Substitutions in a nanobody against Cas2

The target is the bacterial CRISPR-associated endoribonuclease Cas2: MFYVVSYDITDNKKRNKIIKYLESYGVRVQYSVFEAELNETQLNSLKRNLKKSINLNEDTIRIYPLCSECRKKIETIGIDKGSYYKKDFLIV

The starting nanobody, numbered sequentially along its chain, is: QVQLQESGGGLVQAGGSLRLSCVASGRTEFLLKMVWFRQAPGKERKFVAAIKNPWIDYAESVKGRFTISRDNAKNTVHLQMNSLKPEDTAVYYCHSLDVDTMKDYWGKGTQVTVSS

Folding the sequences together gives this model.
């Protein structure tokens, strides 16, 4: 299943850690938005690890499932930062 | 437990081709990103190519010559290397991070030697 992950994390250190973590699951397409293709088990692992890494009282992460046909209909207005972030290497 | 094993290295003349394979065994479900690195003698290990379905990335020095692909049914990643140059001579390593445990796995490497 394809997922869009949007985050609003107050602390800079936690936000940077989450960004590096999300790079292992998917690709950054906007400043606070990632895309990932995950099965249910991988999604549950992602949720578990994100929950450990944020302040549940201050921070928010939203995960949107997107069907295959809906994914094909994604439109971008302005510069496509997804191409820009896709050329960013791999954090090992 | 995960193991990665590379194969397909060898000696080839400049301009030739080789196809590397990396077979993953064990619990492979959390190996989302598979990466090829290479290390020339006396130099640091450098990024070559990565596949993280559906996204693919290449080092600038190999774009247009190398192609990474993945066969999930066989838990295998391939690196097709065309138009090989002496500068491509290195030990090639397969790498993945298990995203569930955050543990790194490395293969033992396969030697690629490109002669003039």
């Amino acid at each position: 299943m394809f997922y869009v992950v949007s985050y609003d994390i107050t602390d800079n250190k936690k936000r940077n850690k989450i960004i590096k973590y999300l790079e292992s699951y998917g690709v950054r397409v906007q400043y606070s938005v990632f895309e990932a293709e995950l099965n249910e088990t991988q999604l549950n692992s992602l949720k578990r690890n994100l929950k450990k890494s944020i302040n549940l009282n201050e921070d928010t992460i939203r995960i949107y499932p997107l069907c295959s046909e809906c994914r094909k209909k994604i439109e971008t207005i302005g510069i496509d930062k997804g191409s820009y972030y896709k050329k960013d290497f791999l954090i090992v | 437990q995960v193991q990665l094993q590379e194969s397909g290295g060898g000696l080839v003349q400049a301009g030739g081709s080789l196809r590397l394979s990396c077979v993953a065994s064990g619990r492979t479900e959390f190996l989302l990103k598979m990466v090829w690195f290479r290390q020339a003698p006396g130099k640091e290990r450098k990024f070559v190519a990565a596949i993280k379905n559906p996204w693919i990335d290449y080092a600038e020095s190999v774009k247009g010559r190398f192609t990474i692909s993945r066969d999930n049914a066989k838990n295998t990643v391939h690196l097709q290397m065309n138009s090989l140059k002496p500068e491509d001579t290195a030990v090639y390593y397969c790498h993945s991070l298990d995203v569930d445990t955050m543990k790194d796995y490395w293969g033992k490497g396969t030697q690629v030697t490109v002669s003039s």

All structures and binding effects here are computed predictions, and none has been measured.

Variant 1. Val35Met + Val99Tyr gives a much poorer predicted binder than the starting design, which remains the working design. In CDR3, Val99 rests against target Ser24 and Tyr25, and its backbone hydrogen-bonds to Tyr21 and Tyr25, while binder Val35 makes no lasting contact. Either larger side chain might crowd its surroundings, but the variant cannot be placed reliably enough to tell.

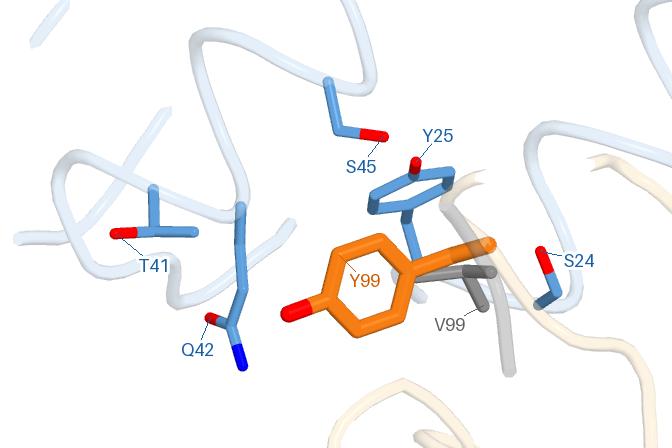
Val99Tyr near target Ser24, Tyr25 and Gln42, with the old side chain in gray, the new one in orange and target residues in blue. In every panel, a dashed line is a polar contact in that particular model; some don't hold up in repeat predictions, and the text doesn't count them.

Variant 2. With Phe30Tyr + Leu32Asn + His95Leu, computed binding goes down. In CDR1, Phe30 lies against target Thr41, Gln42 and Ser45, and Leu32 against Tyr25 and Gln42. Binder His95 only grazes target Val92. Making the CDR1 pair more polar may weaken that packing, though the new binding geometry is uncertain.

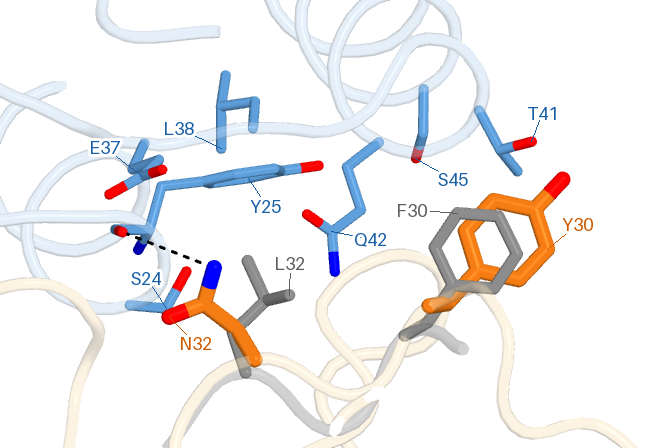
Leu32Asn and Phe30Tyr with target Tyr25, Thr41, Gln42 and Ser45.

Variant 3. Phe30Val + Leu32Gly is predicted to destabilize the complex greatly, and no dependable pose emerges. Shrinking both side chains plausibly removes much of the nonpolar surface that CDR1 lays against target Tyr25 and Gln42.

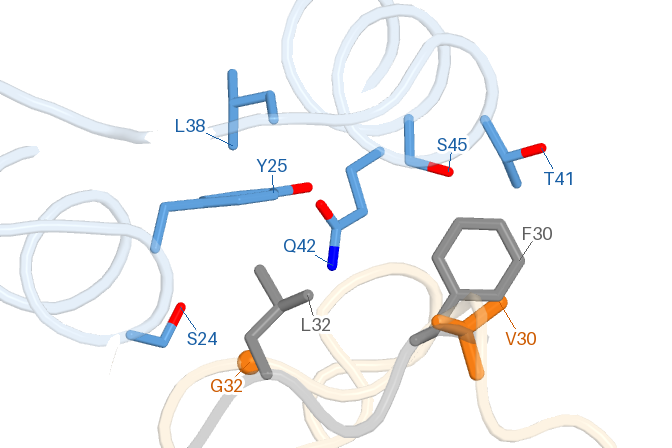
Leu32Gly and Phe30Val beside target Tyr25, Gln42 and Ser45.

Variant 4. Glu29Asp + Phe30Leu is expected to hurt badly. Binder Glu29 touches target Thr41 and forms a backbone hydrogen bond with Gln42, next to the Phe30 contacts. Both replacements keep the general chemistry with less reach, but with the variant's position unresolved, the cause of the loss is unclear.

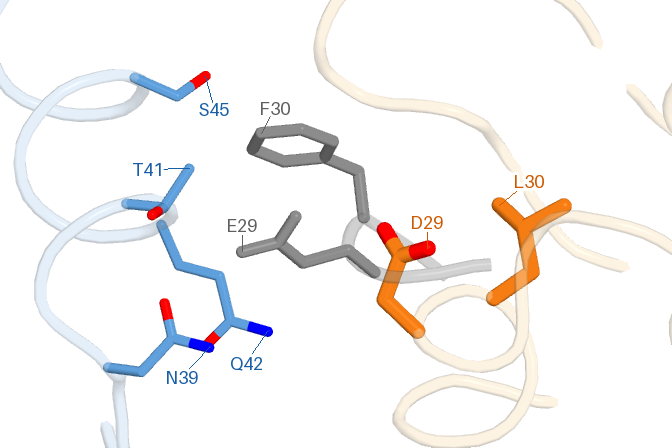
Phe30Leu and Glu29Asp, laid onto the earlier design's pose, near target Thr41, Gln42 and Ser45.

Variant 5. Leu32Phe + Pro54Gln makes a poorer predicted binder. A phenyl ring may fit less well than leucine between target Tyr25 and Gln42. Replacing Pro54, which brushes target Glu37 and Arg71, could also loosen CDR2. The model is too uncertain to support either explanation.

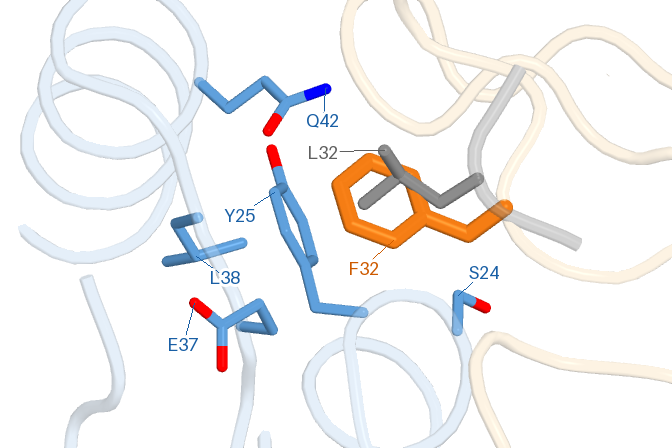
Leu32Phe among target Tyr25, Glu37 and Gln42.

Variant 6. Computed binding falls steeply with Leu32Val + Trp55Arg. In CDR2, Trp55 covers target strand residues Phe2, Val27, Glu35 and Ala36 and also reaches Lys86. A flexible, charged arginine is probably a poor stand-in for that broad ring, but binder position 32 shrinks too, and the variant finds no convincing placement.

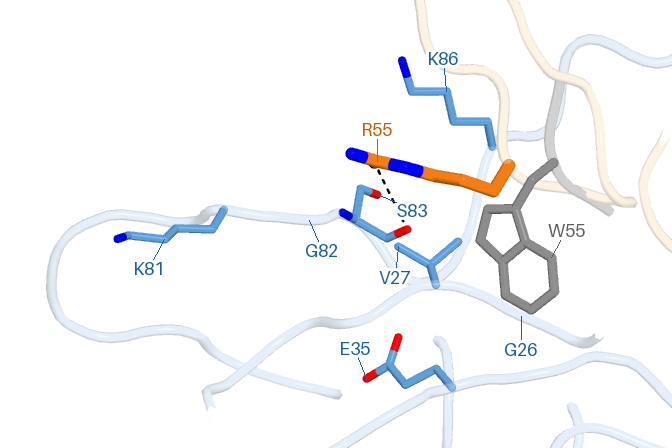
Trp55Arg near target Val27, Glu35 and Lys86.

Variant 7. Asp57Tyr is a better predicted binder and becomes the working design. The CDR2 aspartate only skims target Lys86, Lys87 and Phe89, whereas tyrosine packs against Lys86 and Phe89. Its ring likely suits both the aromatic neighbor and the hydrocarbon stretch of the lysine.

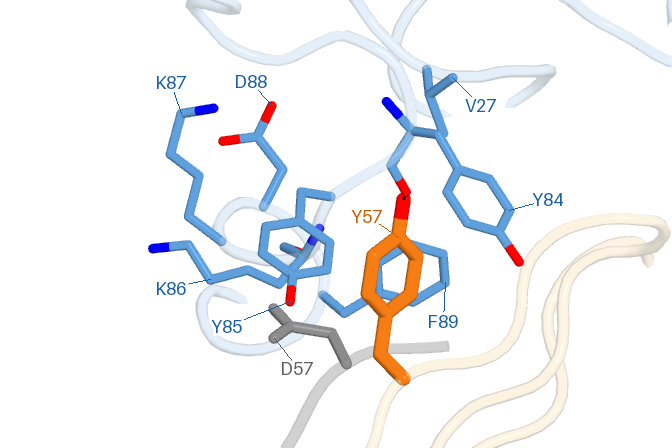
Asp57Tyr with target Lys86, Lys87 and Phe89.

Variant 8. Tyr57Ser is predicted to destabilize the complex. Serine hydrogen-bonds to the backbone of target Asp88 and touches Asp88 and Phe89, but gives up Lys86. The new bond apparently does not repay the loss of the ring.

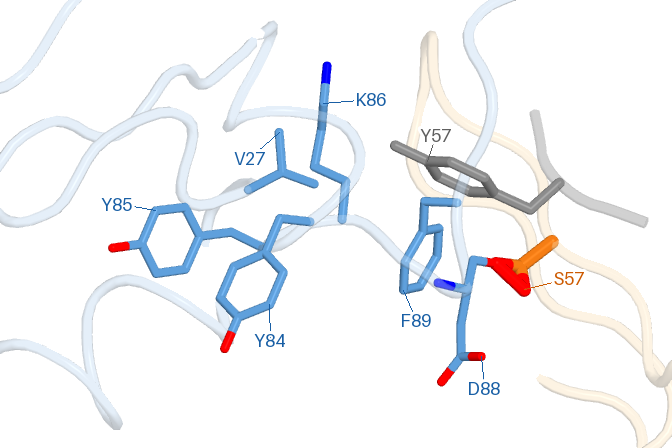
Tyr57Ser beside target Lys86, Asp88 and Phe89.

Variant 9. Tyr57Asn also sends computed binding down. Asparagine keeps target Phe89 but loses Lys86. Together with aspartate and serine, this suggests that small polar side chains cover too little of this patch, and Tyr57 stays.

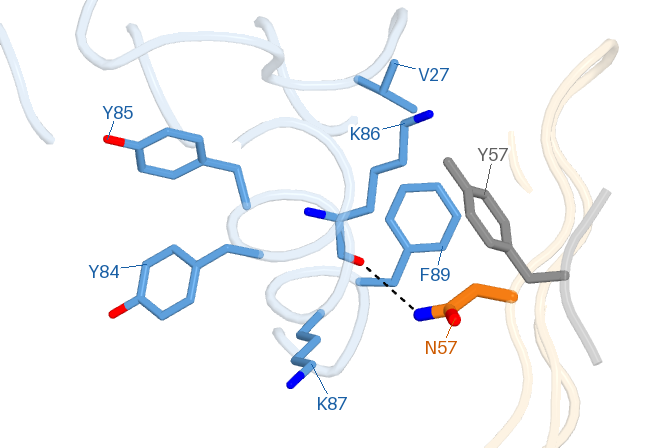
Tyr57Asn near target Lys86 and Phe89.

Variant 10. Phe30Met + Lys33His + Tyr57Phe yields a far poorer predicted binder. Phe57 preserves the packing against target Lys86 and Phe89. In CDR1, however, Met30 retains only target Gln42, and His33 trades the lysine's contact with Phe89 for a faint one with Ser24. These losses are the likelier cause, although the missing tyrosine hydroxyl could matter too.

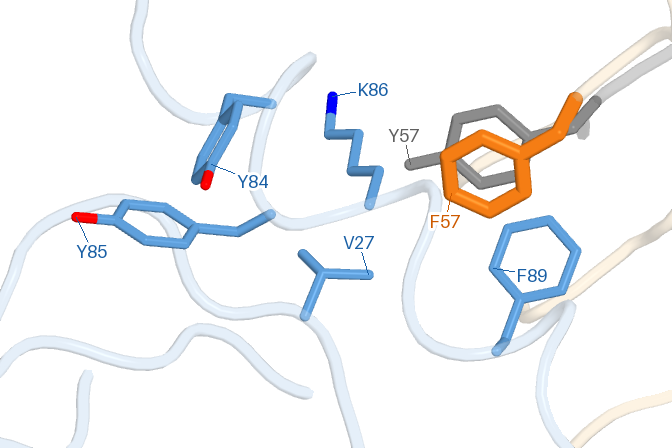
Tyr57Phe with target Val27, Lys86 and Phe89.

Variant 11. Lys33Gly + Asp100Ser is expected to hurt. Glycine abandons target Phe89, and the CDR3 serine loses the aspartate's hydrogen bond to target Ser45, only brushing Tyr25, Ser45 and Asn49. Binder Leu97 gains packing against target Ser24, seemingly too little to compensate.

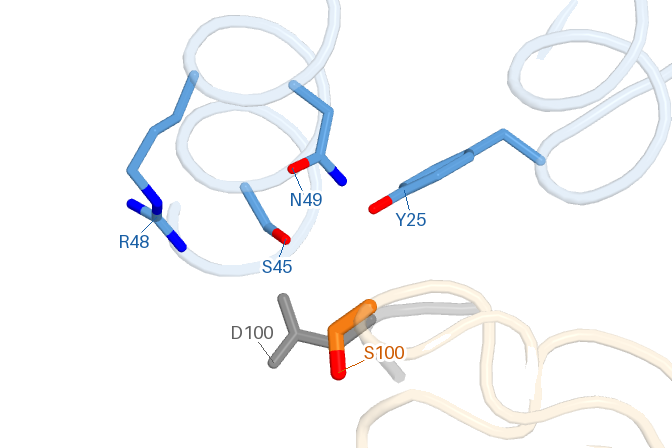
Asp100Ser near target Tyr25, Ser45 and Asn49.

Variant 12. Computed binding goes up with Lys52Val + Met102Gly, and both substitutions enter the working design. In CDR2, valine keeps target Phe89 but gives up the lysine's hydrogen bonds to the Glu23 and Gly26 backbone. In CDR3, glycine loses the methionine's packing against target Tyr21 and Ser24. Elsewhere, binder Lys33 gains target Ser24, Tyr57 gains Val27, and Val99 makes a backbone hydrogen bond with Tyr21. Trimming two long side chains may let their neighbors settle closer, though their separate effects are unknown.

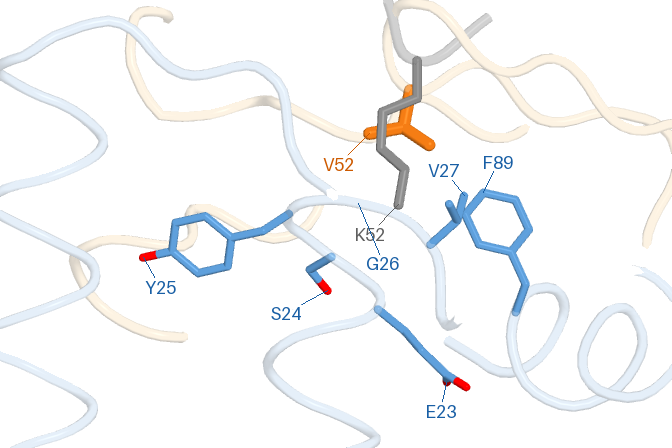
Lys52Val with target Glu23, Gly26 and Phe89.

Variant 13. Phe30Gly + Tyr57Asp + Lys103Glu is predicted to destabilize the complex. Gly30 has no stable contact, and binder position 103 has none with either charge. Asp57 merely grazes target Ser83, where tyrosine covers Val27, Lys86, Phe89 and Leu90. The nanobody shifts, Glu29 leaves target Thr41 and Gln42, and Val52 moves from Phe89 to Gly26. The earlier single substitutions at 57 point to the lost ring as a likely contributor.

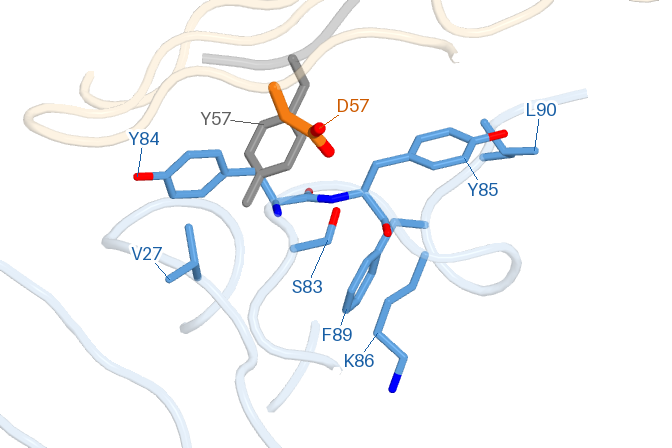
Tyr57Asp among target Val27, Ser83, Lys86 and Phe89.

Variant 14. Phe30Arg + Trp55Leu is a much poorer predicted binder. Arg30 finds no steady partner. Leu55 keeps target Phe2 and Ala36 but exchanges Val27 and Glu35 for Glu37 and Arg71. In the shifted pose, binder Lys33 gains a salt bridge with target Glu23, while Glu29 and Leu32 lose Gln42. Leucine may be too small to hold CDR2 in place on the target's strands.

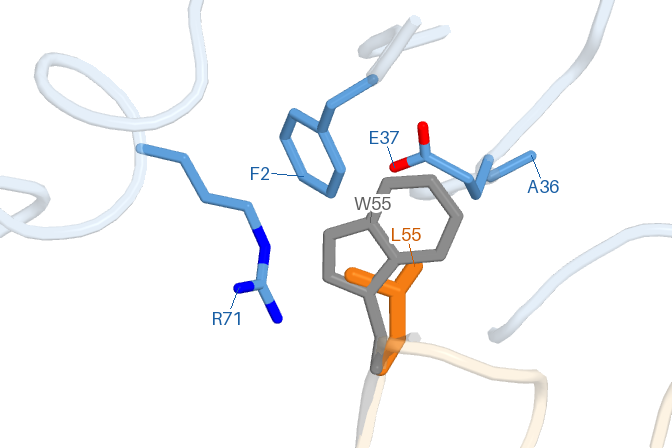
Trp55Leu, with the old binder laid onto the new pose, near target Phe2, Ala36, Glu37 and Arg71.

Variant 15. Leu32Gln + Ala50Met lowers computed binding sharply and leaves the pose in doubt. Glutamine puts a polar amide where leucine meets target Tyr25. Methionine adds bulk in CDR2, where alanine just touches target Phe89. Either could disturb the fit.

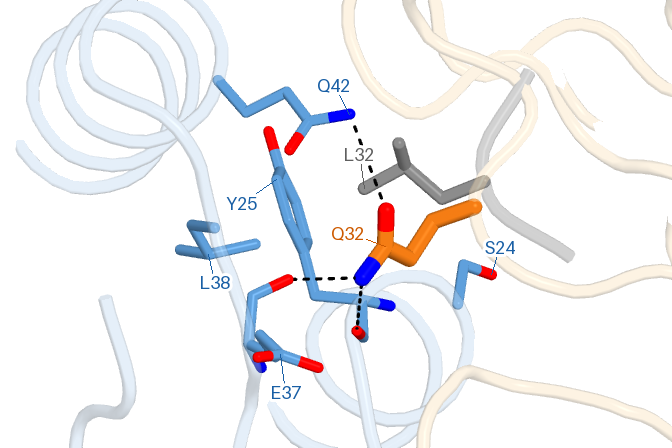
Leu32Gln beside target Tyr25 and Gln42.

Variant 16. Phe30Gly + Leu97Phe + Lys103Glu is predicted to stabilize the complex, and all three are carried forward. In CDR3, Leu97 hardly reaches target Ser24, but Phe97 packs against helix residues Lys20 and Tyr21. Binder Lys33, Pro54 and Val99 gain packing with target Glu23, Glu37 and Tyr21, respectively. Gly30 and Glu103 make no lasting contact, and CDR1 lets go of target Thr41 and Gln42. The new ring may more than offset that loss.

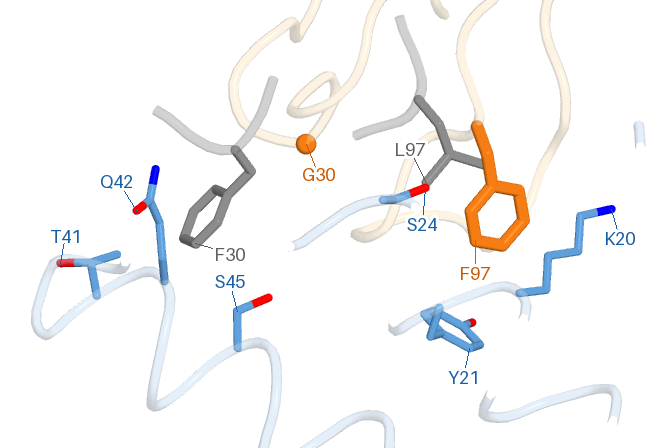
Phe30Gly and Leu97Phe with target Lys20, Tyr21, Thr41 and Gln42.

Variant 17. Leu32Lys + Val52Gln + Phe97Lys is expected to hurt severely, and the variant has no trustworthy pose. Charges replace the nonpolar groups that meet target Tyr25 and Tyr21, and Lys97 could repel target Lys20. Glutamine also enlarges binder position 52, which now only skims target Ser24 through Val27.

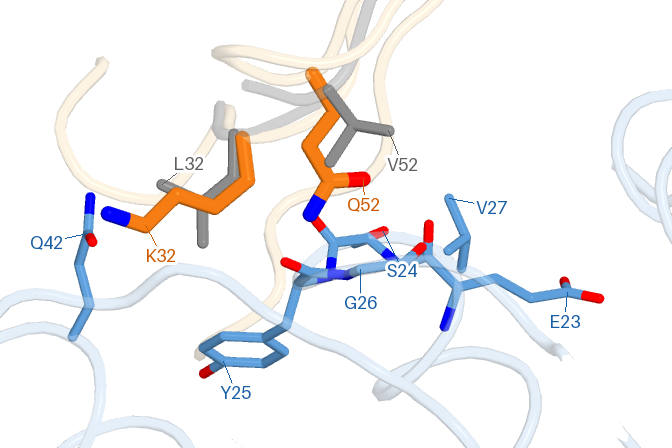
Val52Gln and Leu32Lys, laid onto the earlier design's pose, near target Ser24, Tyr25, Gly26 and Val27.

Variant 18. With Trp55Arg + Tyr57Trp, computed binding drops a long way. Arg55 keeps target Val27 and forms a salt bridge with Glu35, but loses Phe2, Gly26 and Ala36 and sits near the like-charged Arg71. Trp57 holds target Val27 and Lys86 but loses Phe89. One ion pair seems unable to make up for so much lost packing.

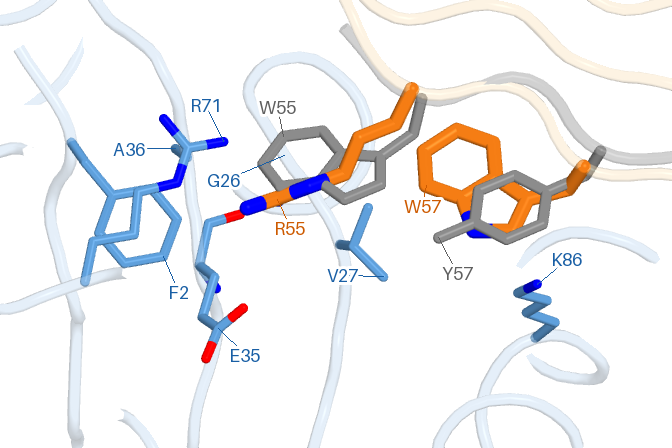
Trp55Arg and Tyr57Trp with target Phe2, Val27, Glu35, Arg71 and Lys86.

Variant 19. Phe97Leu alone produces a far poorer predicted binder. Leucine loses target Tyr21 and only brushes Lys20 and Ser24. Added packing by binder Leu32, Val52 and Val99 does not rescue it. This reversal isolates Phe97 and suggests that its ring drives the gain in variant 16.

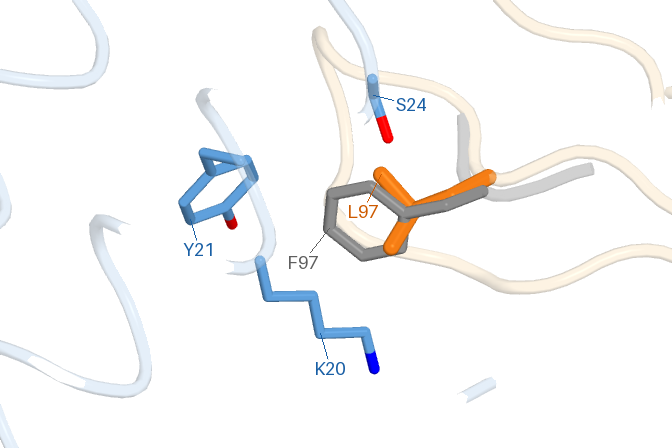
Phe97Leu near target Lys20, Tyr21 and Ser24.

The best design is variant 16, a far better predicted binder than the start, with a confidently modeled interface. It carries Phe30Gly + Lys52Val + Asp57Tyr + Leu97Phe + Met102Gly + Lys103Glu.

Its sequence is: QVQLQESGGGLVQAGGSLRLSCVASGRTEGLLKMVWFRQAPGKERKFVAAIVNPWIYYAESVKGRFTISRDNAKNTVHLQMNSLKPEDTAVYYCHSFDVDTGEDYWGKGTQVTVSS

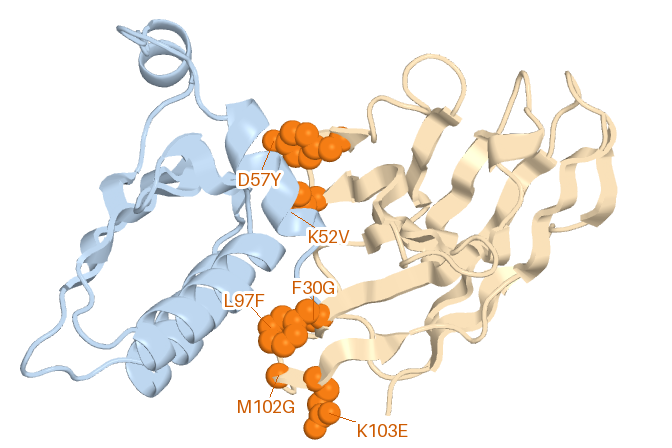
The final complex, with the target in pale blue, the binder in pale orange and the side chains that differ from the start as orange spheres.

Against Cas2, the predictions favor aromatic side chains at three binder positions. Phe97 covers target Lys20 and Tyr21, and Tyr57 spans Val27, Lys86 and Phe89; single substitutions support both. Trp55 lies across target Phe2, Gly26, Val27, Glu35 and Ala36, and every variant replacing it fares much worse, though always with a second change.

Around these rings, the models favor keeping aliphatic Leu32 and Val99 against target Tyr25, and Lys33 against Glu23, Ser24 and Phe89. Binder Asp104 pairs with target Lys20, while framework Phe37, Phe47 and Trp106 meet target Leu90 and Val92, contacts that no substitution tests. Smaller residues at binder positions 52 and 102 are favored as a pair, and the packing of Phe30 appears dispensable once Phe97 is present.

The predictions argue against small polar residues at 57 and leucine at 97. Less directly, they discourage arginine or leucine at 55 and any replacement tried for Leu32. On this surface, a new hydrogen bond or salt bridge is not expected to pay for a lost aromatic contact.